# Mutating an antibody against immunity protein 50

The target is immunity protein 50 of a polymorphic toxin system, from Sphaerotilaceae.

Target sequence: MADRPDLLDYVLFFETEPEWVHSEGWYYGARFSTQRGMDRIIATIAPDEAEFSFEWWQGELLRVRLSSVMASGWEIESSAAKELLRVSFNDERVKFCELQLKPHVRVEWGMSW

Starting antibody Fv, numbered sequentially along each chain: VH: QVQLVQSGGGLVKPGGSLRLSCAASGFNFTVYPISWIRQAPGKGLEWVSDISPDKGKTEYADFVKGRLTISRDNVKNSMYLHMNSLRVEDTAVYYCARGLLHFGVWGQGTLVTVSA VL: EIVMTQSPGTLSLSPGETATLSCRASQMIRPFLLAWYQQRRGQAPRLLIYGASKRATDTPDRFRGSGSGTDFILTISRLEPEDFAVYYCQYRRRNHATFGQGTKLEIK

Predicted starting complex, target first:
């Protein structure tokens, strides 16, 4: 199996322990809630269910909601100025989603036709 | 009640082996990381190792040098520290503790004495 | 590698006084990774403060954590007899946890 981020990697990325963990193992579901200034991210990581979802809130306003069941790869990129989660998908059109938490909250996804 | 109860320990000669046990109750053991932390007589705390709930993921302090092995048995809700090639400087109270970033639940400690 | 240095090594005070304990990191660290522990004689350590400033369950409000960057402080107001113990700071990084060497708070 390819090395994927473990639970501690996600705890360090989100800067918090998960608020919920699946009883049979975190890799069936772990939910994180993290705050960056006005930005709140609520994300669910479930590598063994191929699931990635999150909500991005600014104050009380929901800006982005993503739900996915085709996640095939998971990478965390950390440097002095950057914290980024890249999720790859096994899909014809949607190729990846990137959730950045540093230097600021940013979301990007890539598609092909 | 959330508890970690330790057993094992004792007196061994240099080069000897020992197994420490840490039994959990009152929480879902299978989803928590557990660590070993030791304290030599009159000294401070020193992290030894942990085992994550992720499959087979372990970490060890550099001074371990392959002599200590951590394992877990989720059926028995127990964690073990297998100690080999013990040295006099391994003499310490060994604690098991639950946590990721910080250690919120501690066992009572088990004394290991390595003496000729 | 980050070294956590506590000062003073020993602090002698009387009940009712305020103790100020220092923990200095050799490099800047993020506060959410810092914790403080109390260890009374003959007992296992007990978590007091996590995330540099958040009190753990059952930690009295006279215990306050603060600091950022390289300098972190544990303040214990209105010292009680049971507060005379050894205190450790602790930092977590990806593959290792590091404790300071401890500060002994003893009765004058």

All structures and binding effects here are computed, and none has been measured in an assay.

## The light-chain loops and heavy CDR3

Does light R30→N + light F32→L give stronger binding than the starting design, our baseline?

Result: No, predicted binding is far weaker. In the baseline, both CDR1 residues lie against the target's E15, and light R30 forms a salt bridge with it. The mutant gives up that charge and the aromatic ring, and has no reliable pose.

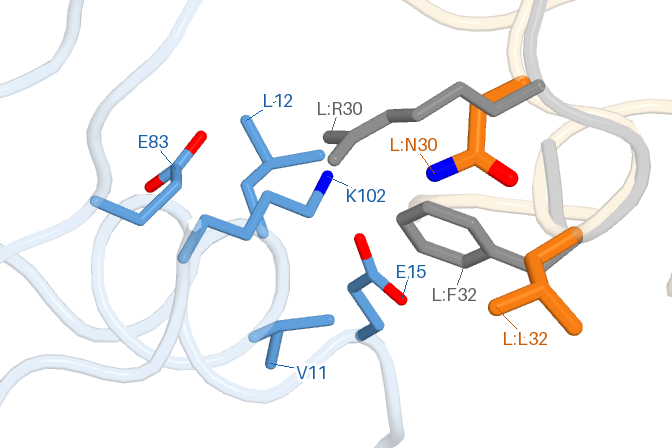
Light R30→N + F32→L on the baseline pose near target L12 and E15, with old side chains gray, new ones orange and target residues blue. These views use one predicted model apiece and draw its polar contacts as dashes; the text goes by what most predictions agree on, which may be fewer bonds.

Keep or cut light R30→V + light F32→N?

Result: Cut; modelled binding worsens sharply. The pose is uncertain, but neither valine nor asparagine can supply a positive charge for the target's E15.

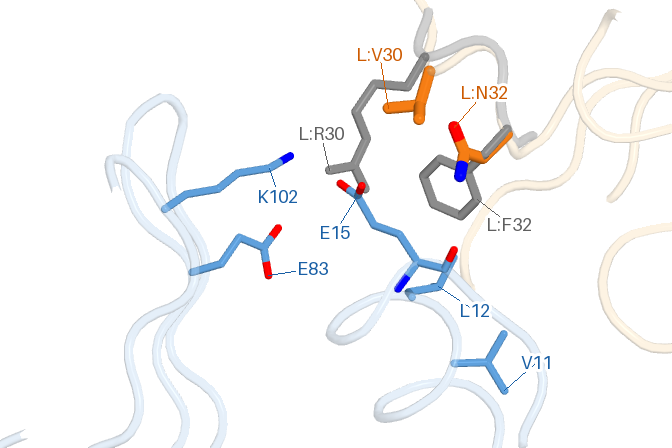
Light R30→V + F32→N on the baseline pose near target L12 and E15.

How does light R30→P + light F32→W alter the interaction?

Result: It is predicted to diminish. Tryptophan keeps the packing on the target's E15 and adds L12, but proline makes no lasting contact. The extra packing may not make up for the lost salt bridge.

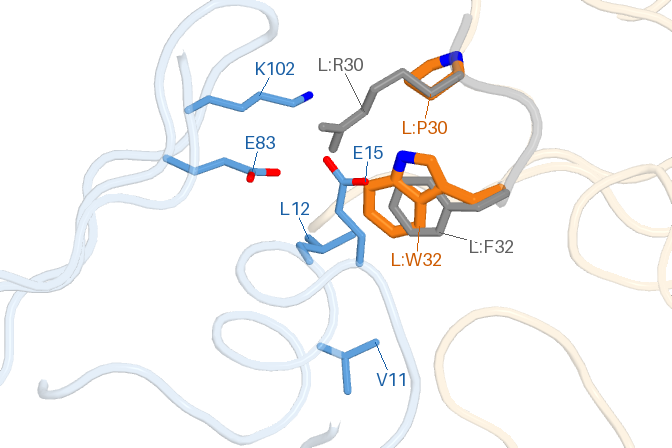
Light R30→P + F32→W beside target V11, L12 and E15.

Does heavy L101→E + light F32→N + light R92→V make a better binder?

Result: No, a much worse one in the model, with no dependable pose. Light R92 only grazes the target's L8, but heavy L101 and light F32 cover its V11 and E15. Glutamate is plausibly a poor neighbor for the nonpolar V11.

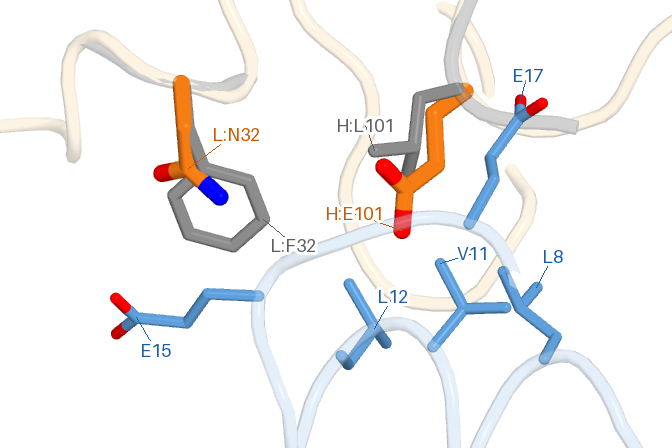
Heavy L101→E + light F32→N on the baseline pose near target V11 and E15.

Does heavy T30→R + heavy L101→I strengthen binding?

Result: Yes, stronger binding is predicted, and this mutant becomes the baseline. Threonine only brushes the target's S23, whereas the longer arginine reaches E24. Isoleucine stays on the target's V11. Meanwhile light F32 gains target V11 and T16, and light L33 gains L12. The fit appears snugger, though either mutation could be responsible.

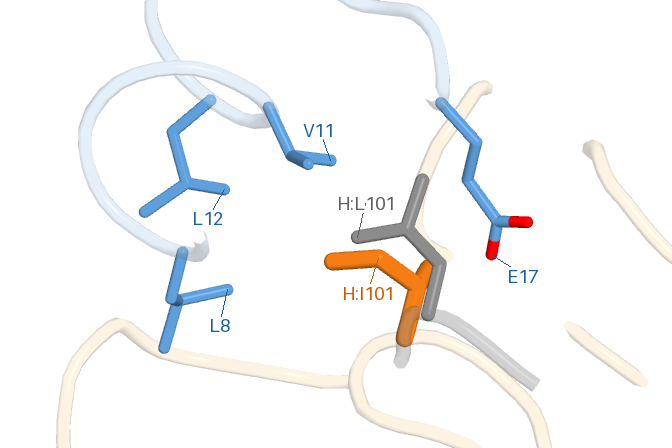
Heavy L101→I beside target L8, V11 and L12.

## Heavy CDR1, CDR2 and the helical patch

What is the call on heavy K57→R + light F32→I + light R94→Q?

Result: Cut; computed binding falls steeply. Heavy R57 still packs on the target's D6 and adds a salt bridge to D9. However, light Q94 trades salt bridges with both aspartates for a hydrogen bond to D9 and leaves L8. Light I32 keeps target E15 but loses V11 and T16.

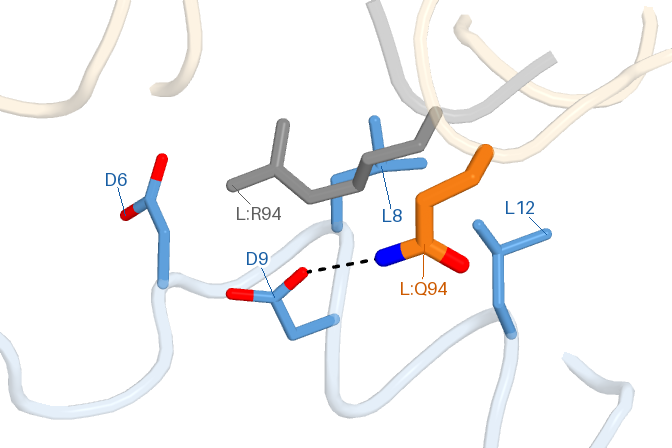
Light R94→Q beside target D6, L8, D9 and L12.

What does heavy N28→M + heavy K55→R + light F32→Y do to the interaction?

Result: It is greatly diminished in the prediction, and the pose is unresolved. Methionine's side chain cannot reproduce the hydrogen bond from heavy N28 to the target's S23 backbone. Tyrosine adds a hydroxyl to a closely packed ring, while heavy K55 has little contact to lose.

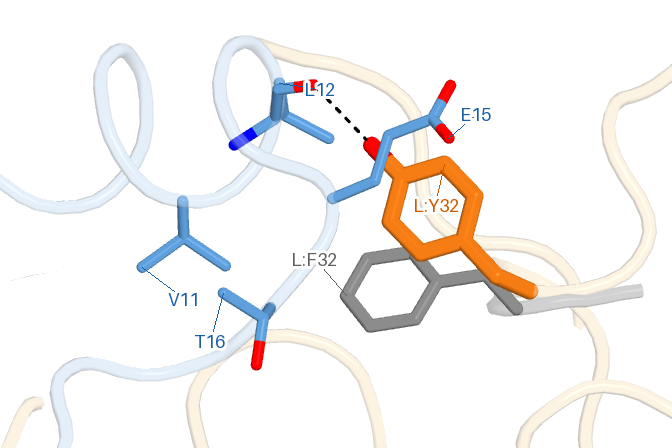
Light F32→Y near target V11, E15 and T16.

Is heavy V31→A + heavy K55→R + heavy I101→K an improvement?

Result: No, it is predicted to be far worse, with no trustworthy pose. Alanine shrinks a side chain resting on the target's V21 and S23, and lysine brings a charge to the spot facing V11. Both could undermine packing.

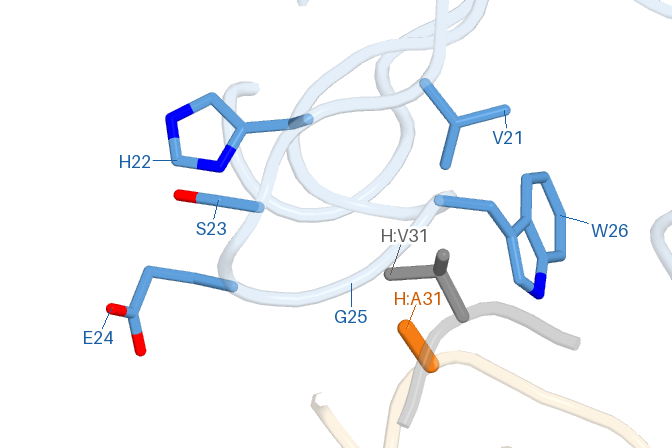
Heavy V31→A near target V21, S23 and G25.

Does heavy V31→L + heavy D54→F + light F32→Y tighten binding?

Result: No, modelled binding weakens drastically. All three side chains grow at existing contacts, facing the target's V21, Y27 and E15 respectively. Crowding is possible, but without a reliable pose the cause stays open.

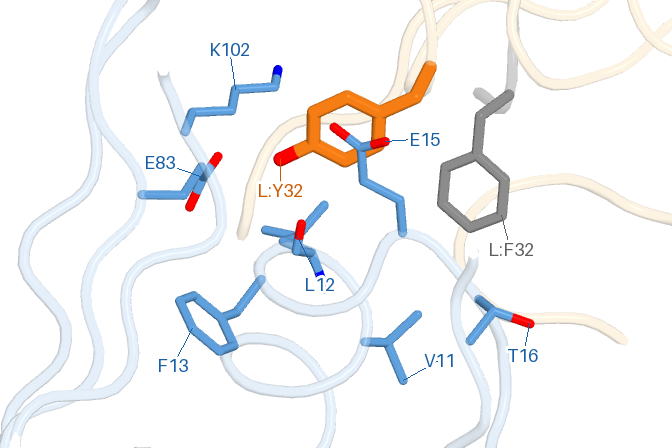
Light F32→Y near target V11, L12, E15 and T16.

Should light F32→L + light L33→Y stay or go?

Result: Go; predicted binding is much poorer, and the pose is uncertain. The mutant removes the ring spanning the target's V11, E15 and T16, and puts a bulkier one where leucine meets L12. The patch may not accommodate that rearrangement.

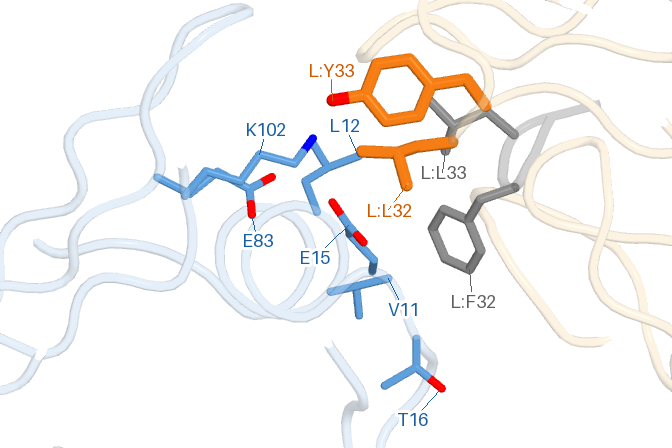
Light F32→L + L33→Y near target V11, L12 and E15.

How does heavy I101→L + light F32→L + light L33→T change the interaction?

Result: The model has it weakening. Heavy L101 spreads from the target's V11 onto L8 and L12, but light L32 exchanges V11 and T16 for L12. The smaller light T33 hardly reaches target L12, and light R94 loses it. Weaker light-chain packing may outweigh the heavy-chain gains.

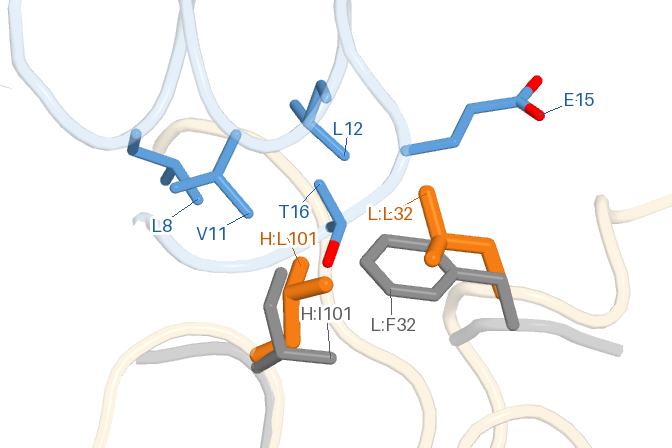
Light F32→L + heavy I101→L beside target L8, V11 and L12.

## The rim and the target's V21–Y27 stretch

Does heavy P33→S + light R93→Q make a better binder?

Result: Yes, by prediction it does, and both mutations enter the baseline. Neither position holds a steady target contact before or after, and heavy V31 even loses the target's S23. The contacts do not explain the gain.

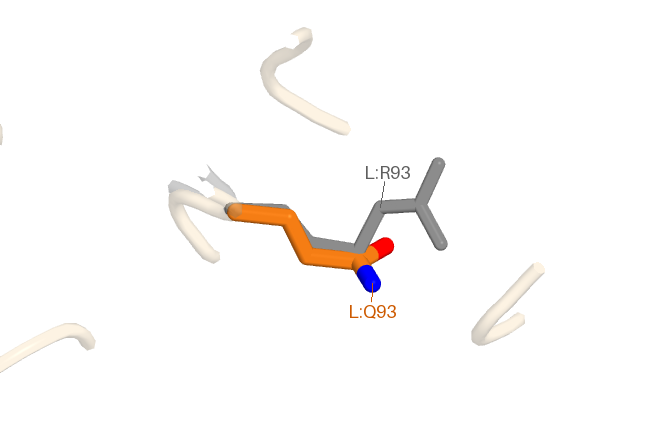
Light R93→Q, with no target residue close enough to draw.

Does heavy V31→L + heavy G104→E + light H96→S bind more strongly than the baseline?

Result: Yes, computed binding improves, and all three are carried forward. Leucine keeps the target's V21 and G25 and recovers S23, plausibly through its longer reach. Heavy E104 lands near the like-charged target E17, and light position 96 stays out of steady contact. Leucine is the visible candidate, but it is not tested alone.

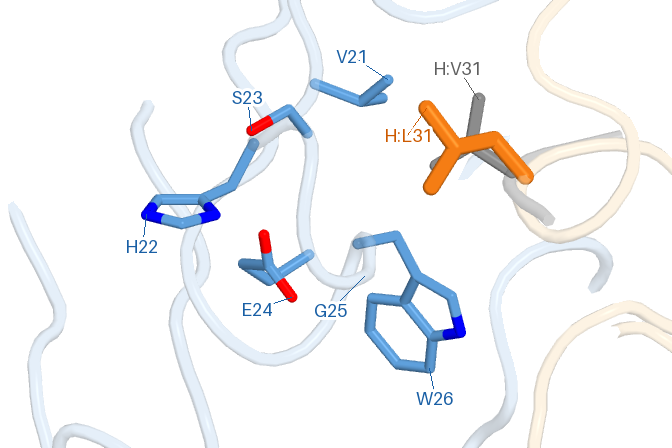
Heavy V31→L beside target V21, S23 and G25.

Keep or cut heavy R30→Y + heavy P53→L?

Result: Cut; binding is expected to worsen. Leucine packs against the target's L7 and W26, which proline only skims. Tyrosine, though, forfeits a salt bridge to target E24. Heavy N28 also loses its hydrogen bond and heavy L31 leaves target V21 and G25, suggesting that the loop's grip loosens.

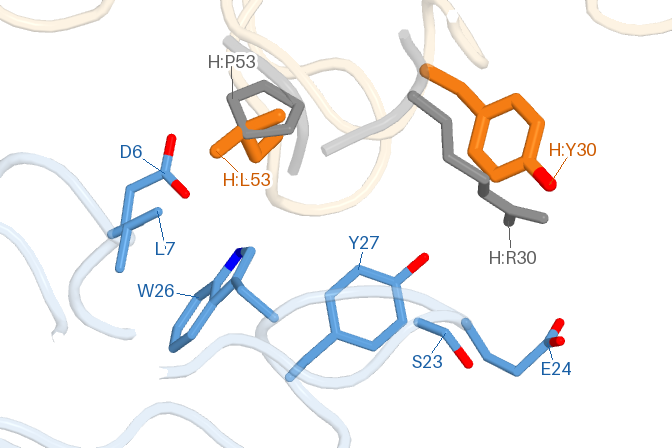
Heavy R30→Y + P53→L near target L7, E24 and W26.

## Around the target's D6, D9 and Y27

What effect does heavy I101→W + light R94→Y have on the interaction?

Result: It is predicted to diminish severely, leaving no credible pose. Tryptophan may be too large for isoleucine's place on the target's V11. Tyrosine cannot replace the salt bridge from light R94 to target D9.

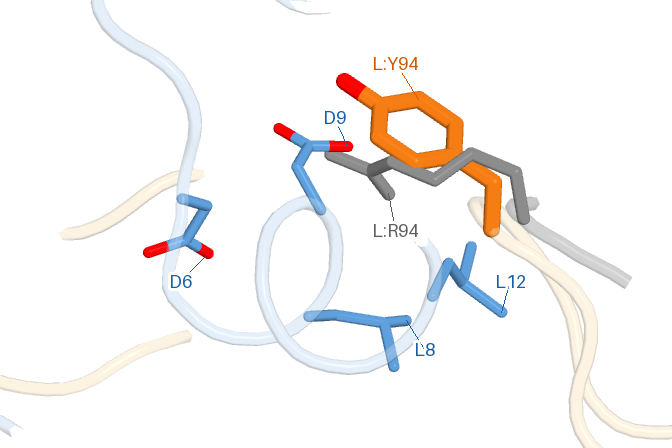
Light R94→Y near target L8, D9 and L12.

Is the binder better with heavy K57→R + light F32→H?

Result: No, the model makes it far worse. Arginine swaps packing on the target's D6 for a salt bridge to D9. The smaller, more polar histidine keeps target E15 but loses V11 and T16. Heavy L31 also slips off target V21, and light R94 off L8.

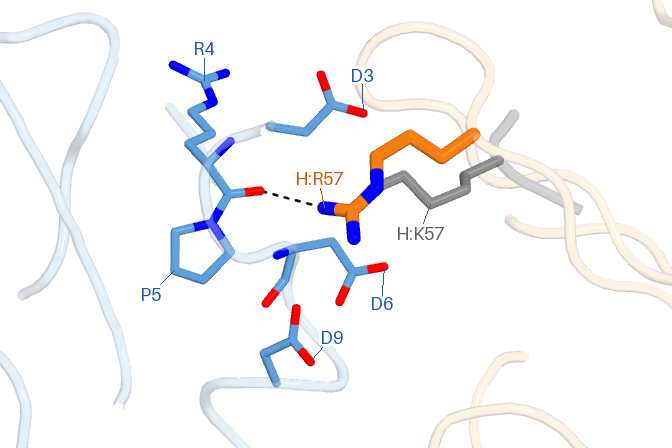
Heavy K57→R beside target D6 and D9.

Does heavy D54→N + heavy H102→T strengthen binding?

Result: No; predicted binding roughly matches the baseline, which stays. Asparagine rests on the target's Y27 just as aspartate does, suggesting the charge is dispensable. Threonine drops only a glancing contact with target E17, and light F32 loses V11 without an evident net cost.

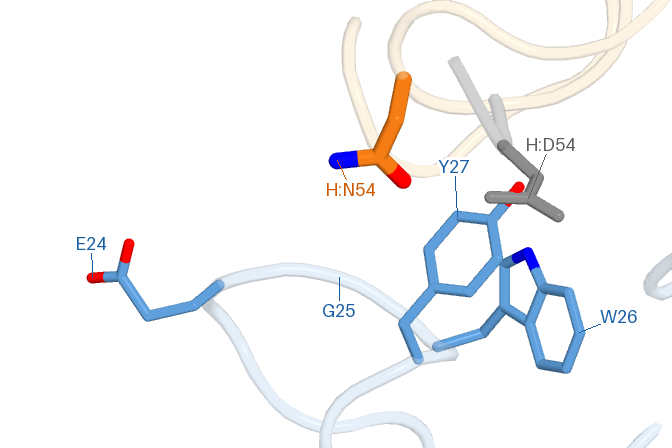
Heavy D54→N beside target W26 and Y27, with the baseline laid onto the mutant's pose.

What is the verdict on light F32→Y + light R94→L?

Result: Cut; predicted binding drops sharply. Leucine keeps the packing on the target's L8, D9 and L12 but not the salt bridge, hinting that charge matters here. Tyrosine hydrogen-bonds to the target's L12 backbone while light R30 loses its own bond there, and the ring leaves V11 and T16.

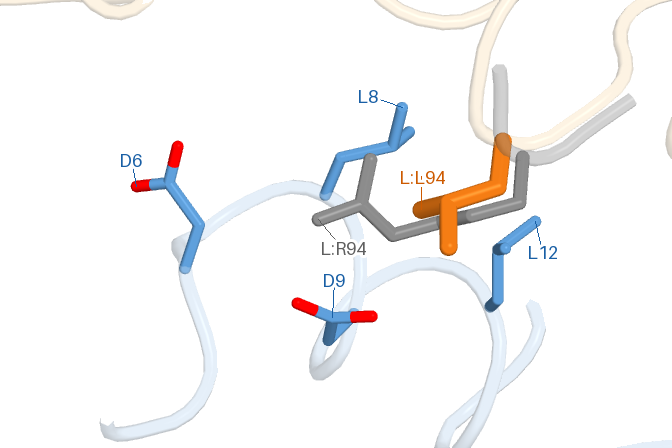
Light R94→L beside target L8, D9 and L12.

## What this target wants

The best design carries heavy T30→R + V31→L + P33→S + L101→I + G104→E and light R93→Q + H96→S. It is predicted to bind far better than the start, with a confidently modelled interface.

Final sequences: VH: QVQLVQSGGGLVKPGGSLRLSCAASGFNFRLYSISWIRQAPGKGLEWVSDISPDKGKTEYADFVKGRLTISRDNVKNSMYLHMNSLRVEDTAVYYCARGLIHFEVWGQGTLVTVSA VL: EIVMTQSPGTLSLSPGETATLSCRASQMIRPFLLAWYQQRRGQAPRLLIYGASKRATDTPDRFRGSGSGTDFILTISRLEPEDFAVYYCQYRQRNSATFGQGTKLEIK

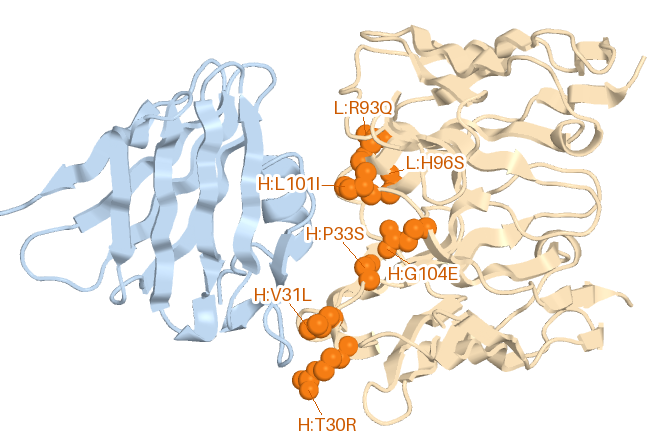
The final complex, with the target pale blue, the binder pale orange and the mutated side chains as orange spheres.

Every mutant combines mutations, so preferences at single positions are inferences. The predictions favor nonpolar cover for the target's helical L7, L8, V11 and L12, supplied by heavy L100, heavy I101, light L33 and light F32. Phenylalanine at light 32 also reaches target E15 and T16, and every mutant replacing it fares worse.

Around that patch, they favor arginines facing acidic target residues: light R30 at E15 and E83, light R94 at D9, and heavy R30 at E24. Heavy N28 offers a hydrogen bond to the target's S23 backbone, and heavy L31 a medium-sized nonpolar side chain for V21, S23 and G25. Heavy 54 appears to accept aspartate or asparagine against target Y27.

The predictions argue against charge or a large ring at heavy 101, against replacing light F32, and against giving up those salt bridges, even for added packing elsewhere.